# Substitutions in a minibinder against a DUF559 domain-containing protein

The target, from a bacterial DUF559 domain-containing protein: MSMERFSREEQNRRARELRRNMTPEERLLWSRLRSNQMGVAFRKQQALGFYFADFVCFEKKLVVELDGSQHAGSEYDAVRDAELRARGFTVLRFWNNEVRENLEGVMERIAEALA

The starting minibinder, 94 residues long: MKFKLTIILSKEPSFYQINELKSGNKILTFTRVFVNGIGPITVSLRDEDEIEGEEEGFRVPLKKSDLSEELLREILKKVAKELGVEIEPTFKIQ

Co-folded model of the target and the binder:
Amino acid sequence: MSMERFSREEQNRRARELRRNMTPEERLLWSRLRSNQMGVAFRKQQALGFYFADFVCFEKKLVVELDGSQHAGSEYDAVRDAELRARGFTVLRFWNNEVRENLEGVMERIAEALA
Amino acid sequence: MKFKLTIILSKEPSFYQINELKSGNKILTFTRVFVNGIGPITVSLRDEDEIEGEEEGFRVPLKKSDLSEELLREILKKVAKELGVEIEPTFKIQ
Repeated sequence: MSMERFSREEQNRRARELRRNMTPEERLLWSRLRSNQMGVAFRKQQALGFYFADFVCFEKKLVVELDGSQHAGSEYDAVRDAELRARGFTVLRFWNNEVRENLEGVMERIAEALA
Repeated sequence: MKFKLTIILSKEPSFYQINELKSGNKILTFTRVFVNGIGPITVSLRDEDEIEGEEEGFRVPLKKSDLSEELLREILKKVAKELGVEIEPTFKIQ
């Protein structure tokens, strides 16, 4: 029986790496989410148990994910999303090209989820 | 410190359960999620004043076909030892 440990030490190390290596699309979206610009606080690259969220608003229990990763559409993503939803989070997922090509549309969908 | 955890054994093909348990200033979270007959059990611990989700614990991948009361007791005993807590499970069938 395999047990996969996750610890605050490993979470901190990974969070630092993710924040240092944010994609251009993540940086673009963060520029619109940071500093309570939408009236609520978001956190970037936030640990949520075993998993990490690109962006999370705890007040509204909203996770926003940018997808251009090799994990898209995998069984891993299905289990991860189910676990986040079991914790009470709504998960919004956008493709990276949506962020680059239609940022205002992305922001509108986020605003609707926060209402 | 000791946590009493009620686990629901369900015949449903897809099922999830989350329990958040408090003992003193500690919060233990138990999650069980099955998607397509596969799903992890997660047991984690945090201080009450820490950020939700910034926890430490264990994720145990399982097949629904292997799930049993006996296996769950074994998993919880090992995880409790590693986390330095006691977990007393109770099972209900639904």

The site has three parts. The target's N-terminal segment pairs with binder strand 5, through backbone hydrogen bonds from target Glu4 and Phe6 to binder Arg59 and Gly57. An acidic binder loop, residues 50 to 55, lies among target Arg8, Lys61 and Arg87. Binder strands 2 to 4 cover the target helix that carries Val79, Glu83 and Ala86.

All structures and outcomes here are computed predictions, with no experiment behind them. Each round starts from the best design so far, called the parent sequence, and substitutions always refer to the binder.

## Round 1: P13K

Binder Pro13 sits in a loop with no lasting target contact. The variant ranks level with the parent sequence and is not kept. Lysine does not engage the target either, which probably explains the indifference.

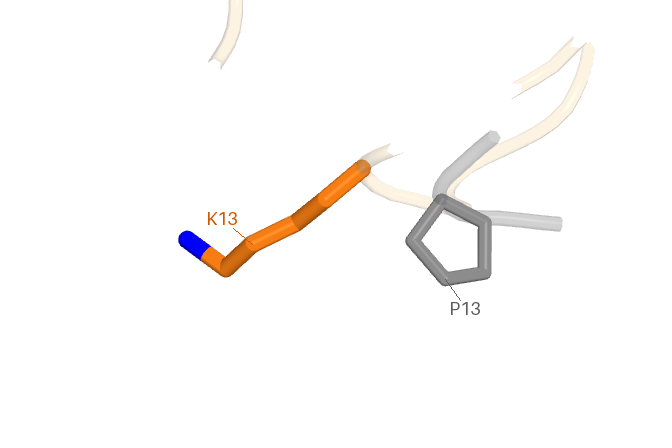
P13K, with the old side chain gray and the new one orange; target residues, blue in close-ups, are too distant to draw here. Dashes in these pictures mark polar contacts in a single prediction; the text counts only contacts that most of the models share.

## Round 2: P61A

Binder Pro61, on strand 5, rests against target Glu4. Predicted affinity is essentially unchanged, so proline stays. Alanine, which has the amide hydrogen that proline lacks, forms a backbone hydrogen bond with target Ser2, and binder Leu62 reaches target Met1. These additions bring no evident benefit.

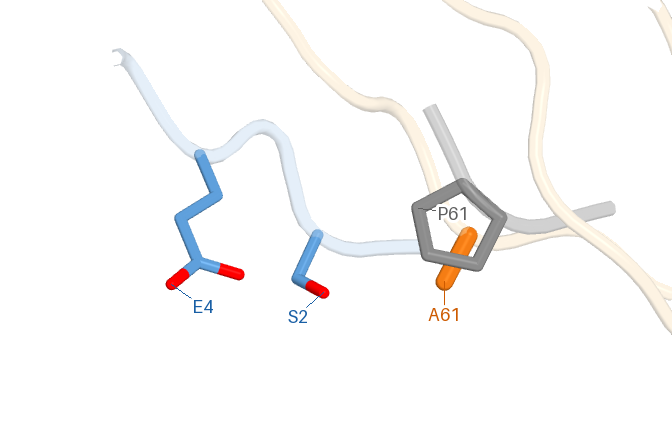
P61A beside target Ser2 and Glu4.

## Round 3: I18M + E50H + I51N

Binder Ile18, on strand 2, touches target Ala86 and Arg87. In the loop, binder Glu50 pairs with target Arg8, and binder Ile51 lies against target Arg43 and Phe58. The combination scores about the same and is set aside. Methionine still meets target Ala86, histidine hydrogen-bonds to Arg8 and asparagine stays against Phe58, so the replacements may preserve enough of each role.

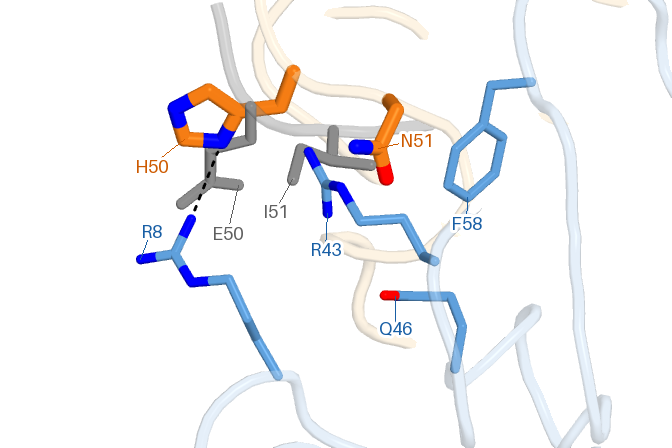
I51N and E50H with target Arg8, Arg43, Gln46 and Phe58.

## Round 4: T42Q + E52G + E54R

Binder Thr42, on strand 4, touches target Phe6 and hydrogen-bonds to Glu83. Binder Glu52 forms a salt bridge with target Lys61, and binder Glu54 a hydrogen bond with target Gln46. This variant ranks lower and cannot be placed reliably on the target. Making the loop less acidic beside a basic surface is a plausible cause, though T42Q could also contribute.

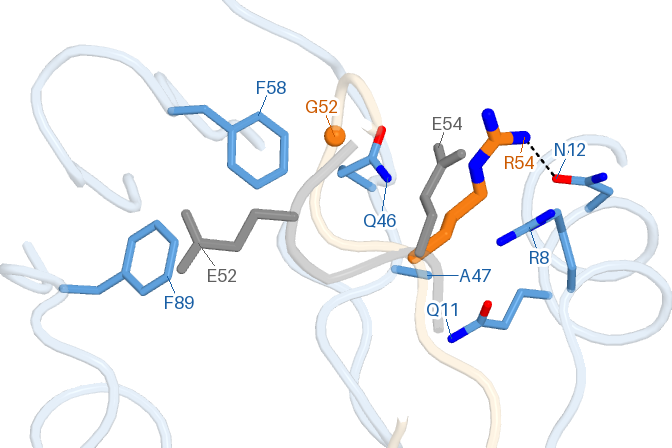
E54R and E52G, with target residues including Arg8, Gln46 and Phe89.

## Round 5: F58E

Binder Phe58, on strand 5, lies across target Met3 and Arg5. Predicted affinity is far lower with glutamate, and the binding mode becomes uncertain. The ring probably gives those long side chains a nonpolar surface that supports the strand pairing. A carboxylate seems unable to replace it, even near an arginine.

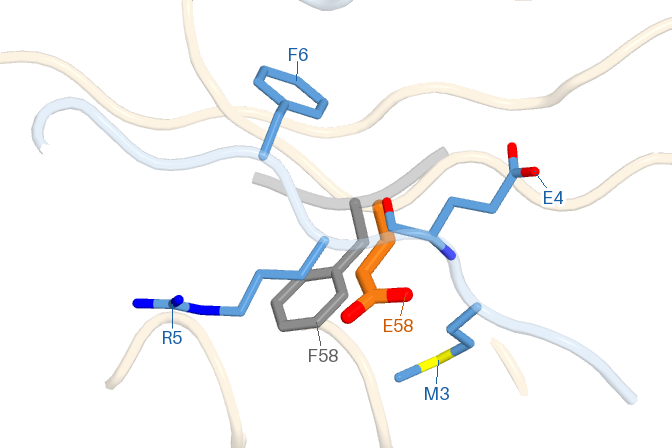
F58E laid onto the earlier design's pose, beside target Met3 through Phe6.

## Round 6: I18S + R32L

Binder Ile18 contacts target Ala86 and Arg87, while binder Arg32, on strand 3, has no regular partner on the target. The pair scores far above the parent sequence and replaces it. Ser18 stays against target Ala86 and hydrogen-bonds to its backbone; Leu32 remains off the interface. Binder Pro40, Glu52 and Glu56 gain contacts with target Glu83, Phe89 and Arg5, respectively. A smaller residue at 18 may let the sheet settle better, but an indirect effect of Leu32 cannot be excluded.

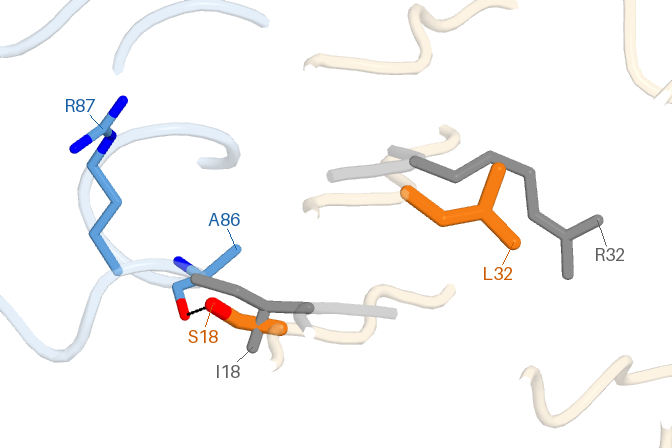
I18S and R32L with target Ala86 and Arg87.

## Round 7: Y16F + T31D + F58Y

Binder Tyr16 leans on target Ala86, binder Thr31 grazes target Ala86 and Arg87, and binder Phe58 covers target Met3 and Arg5. The result ranks far lower, with no dependable model of the complex. Aspartate might be repelled by target Glu83, or the added hydroxyl at 58 might fit poorly; the effects cannot be separated.

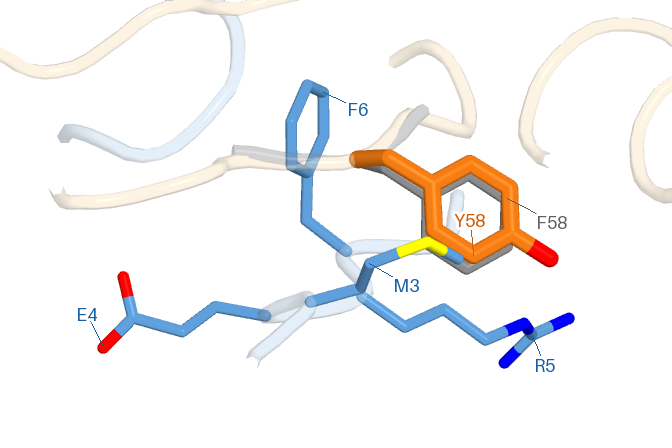
F58Y superimposed on the earlier design's pose, with target Met3 through Phe6.

## Round 8: P40K + S44T + G53S

On strand 4, binder Pro40 touches target Val79 and Glu83, and binder Ser44 touches target Phe6. The backbone of binder Gly53 hydrogen-bonds to target Gln11 and Gly49. Predicted affinity is much lower. Lys40 hydrogen-bonds to target Tyr51 and Thr44 keeps its partner, but Ser53 trades the backbone bonds for contact with target Gln46 and Phe58. The loop may need a conformation that only glycine adopts easily, although G53S is not tested alone.

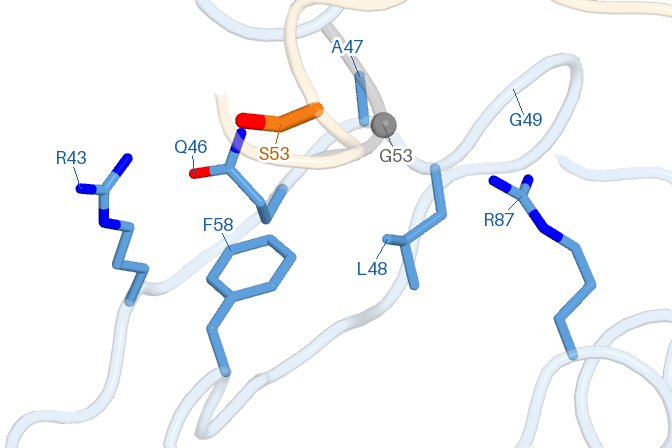
G53S among target residues including Gln46, Gly49 and Phe58.

## Round 9: S14N

Binder Ser14 is a loop residue without a persistent target contact. The ranking hardly moves, and serine is retained. Asparagine also stays clear of the target, as might be expected of a mild polar exchange outside the interface.

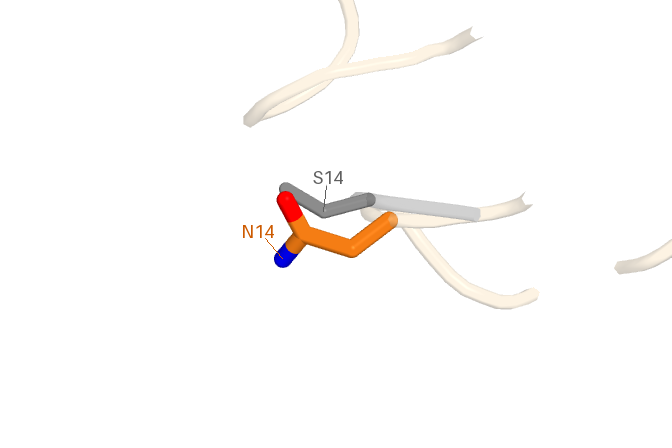
S14N, with no target residue near enough to draw.

## Round 10: E50Q + E52L

Binder Glu50 pairs with target Arg8, while binder Glu52 pairs with target Lys61 and touches Phe89. The variant scores below the parent sequence. Leucine keeps the Phe89 contact, but both salt bridges disappear, as do the loop's backbone bonds to target Gln11. Nonpolar contact apparently does not make up for the lost charge pairing.

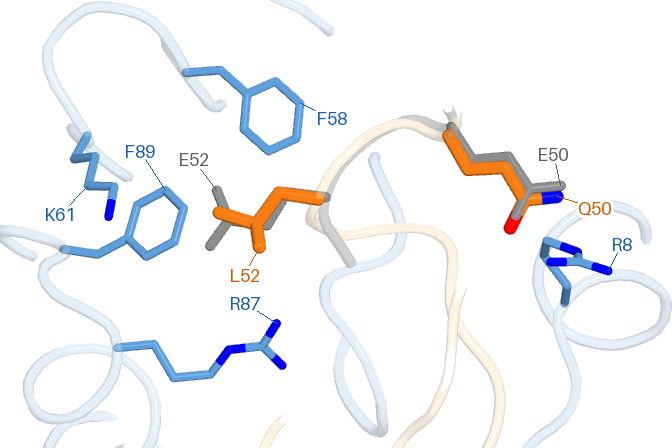
E52L and E50Q with target Arg8, Phe58, Lys61, Arg87 and Phe89.

## Round 11: E55Q + E56R

Binder Glu55 forms a salt bridge with target Arg87 and a backbone bond to Gln11. Binder Glu56 pairs with target Arg5 and touches Ser7. Together the substitutions rank far lower. Both new residues merely brush the target, and binder Arg59 loses a salt bridge with target Glu83. The likely trouble is replacing negative charge with positive among the target's arginines.

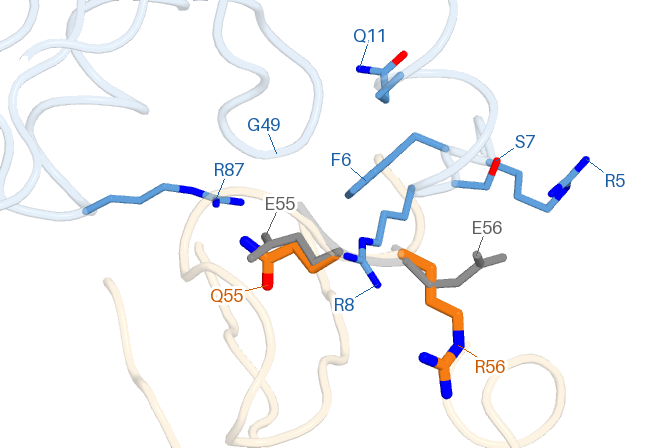
E55Q and E56R near target residues including Arg5, Ser7, Gln11 and Arg87.

## Round 12: Y16S

Binder Tyr16, on strand 2, sits against target Ala86. Serine gives higher predicted affinity and is carried forward. It scarcely reaches Ala86, but binder Ser18 now touches target Arg87, binder Thr31 meets target Glu83, and binder Glu52 adds a salt bridge to Arg87. Hydrogen bonds to target Ala86 and Gln11 are lost. Removing the bulky ring may allow a closer fit to the helix that outweighs those losses.

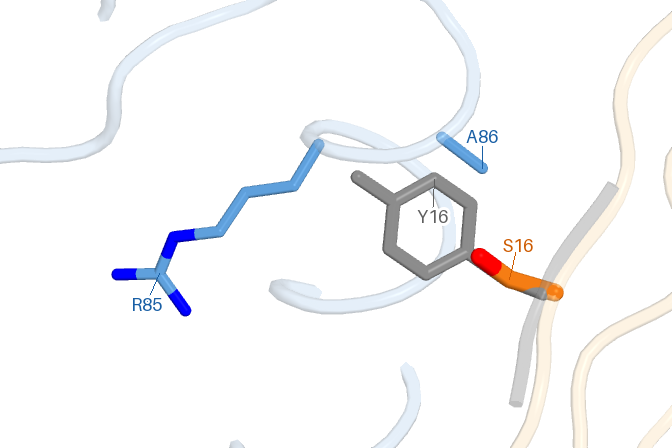
Y16S beside target Arg85 and Ala86.

## Round 13: I51E + G53D

Binder Ile51 rests on target Arg43 and Phe58, and binder Gly53 shares a backbone bond with target Gly49. This pair scores far below the parent sequence. Glu51 keeps only the contact with target Phe58, while Asp53 hydrogen-bonds to target Gln46 instead of Gly49. Binder Glu52 loses its bridge to target Arg87. As in round 8, a side chain at 53 may distort the loop, even when its charge suits the surface.

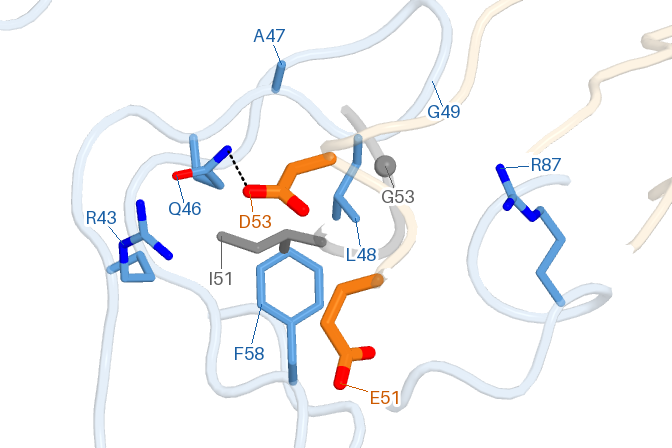
G53D and I51E with target residues including Arg43, Gln46, Gly49 and Phe58.

## Round 14: E52D + F58L + K78H

Binder Glu52 bridges target Lys61 and Arg87 and touches Phe89. Binder Phe58 covers target Met3 and Arg5, and Lys78, on the binder's helix, meets target Met1 and Met3. Predicted affinity comes out far lower. Asp52 touches target Phe58 but makes neither salt bridge, and Leu58 and His78 retain only target Met3. Shorter reach is a reasonable explanation, particularly at 52, where the charge is unchanged.

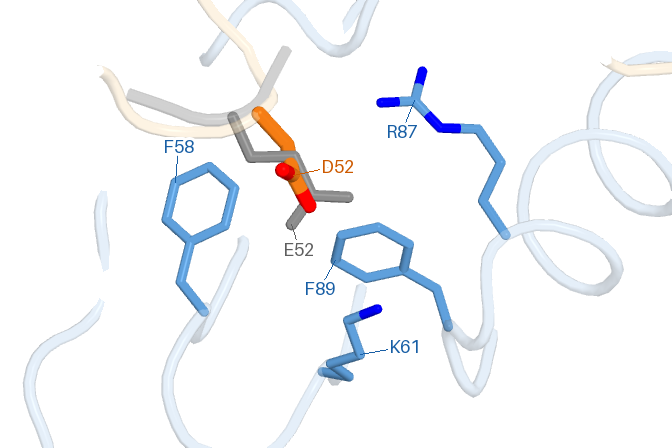
E52D with target Phe58, Lys61, Arg87 and Phe89.

## Round 15: Q17E + E55D + G57K

Binder Gln17 skims target Ala86, binder Glu55 contacts target Gly49 and Arg87, and binder Gly57 pairs with the backbone of target Phe6. The design ranks much lower, and no trustworthy placement emerges. Lysine could crowd the paired strands, or aspartate could fall short of Arg87, but there are no reliable contacts to check either idea.

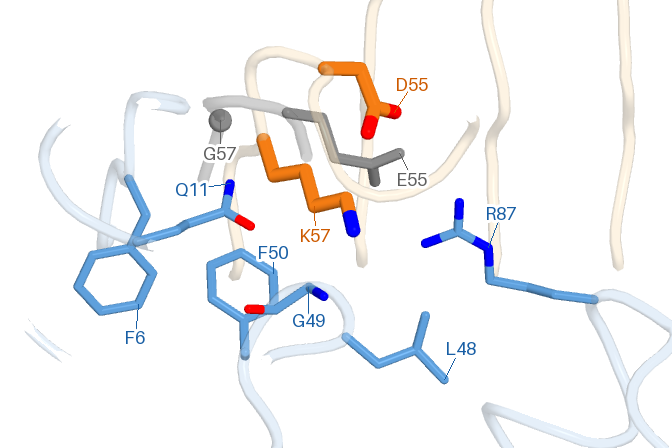
G57K and E55D with target residues including Phe6, Gly49 and Arg87.

## Round 16: E50A + E56A + K78L

Binder Glu50 pairs with target Arg8, binder Glu56 now touches only target Ser7, and binder Lys78 lies along target Met1 and Met3. The variant scores on a par with the parent sequence, which stays. Ala50 gives up the salt bridge, while Ala56 keeps target Ser7 and Leu78 keeps Met3. These charges look dispensable, which points suspicion toward binder positions 52 and 55 in rounds 10 and 11.

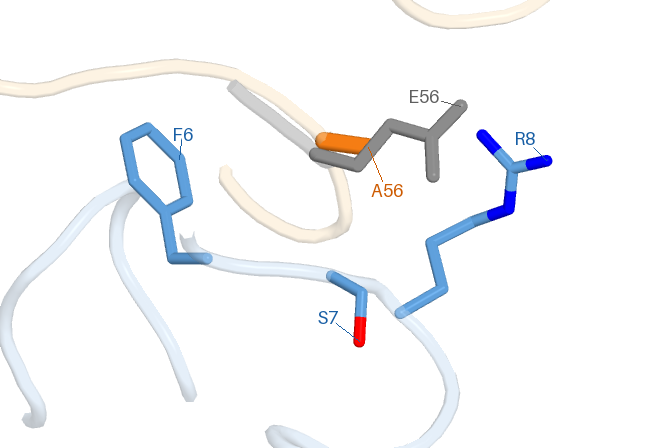
E56A beside target Phe6, Ser7 and Arg8.

## Round 17: E50F + E55L + E74V

Binder Glu50 and Glu55 pair with target Arg8 and Arg87, respectively, and Glu74, on the binder's helix, just reaches target Met1. Predicted affinity is far lower, and the docking is unresolved. Since position 50 has tolerated histidine and alanine, losing the Glu55 salt bridge is the likelier cause, though phenylalanine or valine may add to it.

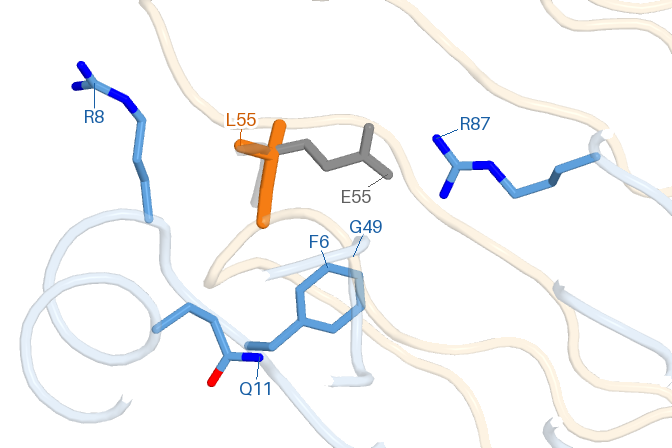
E55L laid onto the earlier design's pose, near target residues including Gln11, Gly49 and Arg87.

## Round 18: S14N + P40A + S65E

Binder Pro40 touches target Val79, whereas binder Ser14 and Ser65 sit in loops off the interface. The combination ranks higher and is adopted. Ala40 only grazes target Glu83, and Asn14 and Glu65 make no sustained contact. Elsewhere, binder Gly53 and Glu55 recover their backbone bonds to target Gln11, and binder Arg59 settles against target Tyr51. S14N alone made no difference earlier, so the other substitutions may act indirectly; their own contacts do not explain the gain.

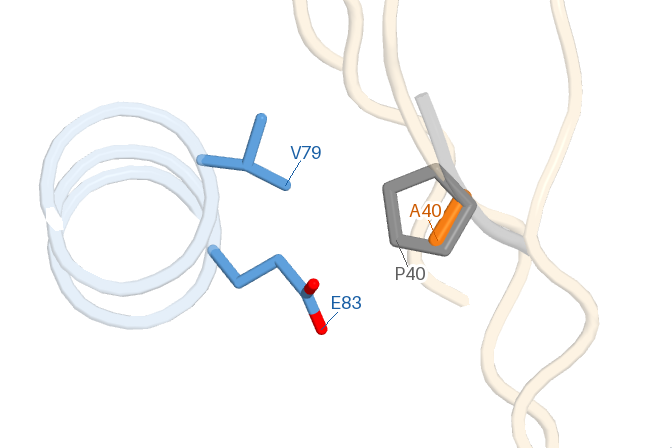
P40A with target Val79 and Glu83.

## The resulting design: S14N + Y16S + I18S + R32L + P40A + S65E

The best design overall is that of round 18: MKFKLTIILSKEPNFSQSNELKSGNKILTFTLVFVNGIGAITVSLRDEDEIEGEEEGFRVPLKKEDLSEELLREILKKVAKELGVEIEPTFKIQ

It ranks far higher than the starting minibinder, and its interface is predicted with confidence. The acidic loop and strand 5 keep their original sequence.

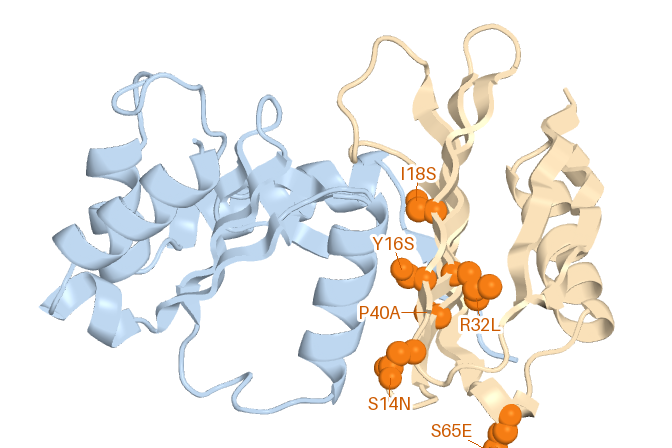
The final complex, with the target pale blue, the binder pale orange and side chains that differ from the start as orange spheres.

## What this target wants from a binder

The predictions favor a strand paired with the target's N-terminal segment. Binder Gly57 and Arg59 supply the backbone bonds, and Arg59 also forms salt bridges with target Glu4 and Glu83. Binder Phe58 covers target Met3 and Arg5. Glutamate there is enough to lower predicted affinity sharply, and tyrosine and leucine appear only in combinations that rank far lower.

In the binder loop, the models favor full-length glutamates at 52 and 55, reaching target Lys61 and Arg87, and glycine at 53 against the backbone of target Gly49. This evidence comes from combined substitutions, but every variant that alters one of these residues ranks lower. Binder positions 50, 56 and 78 seem more forgiving.

Against the target helix, small side chains are preferred: serine at binder 16, and probably at 18, while binder Val33, Val35 and Thr42 maintain their contacts. The predictions thus argue against a bulky ring at 16, any side chain at 53, shortening or neutralizing Glu52 and Glu55, and giving up the binder's phenylalanine at 58.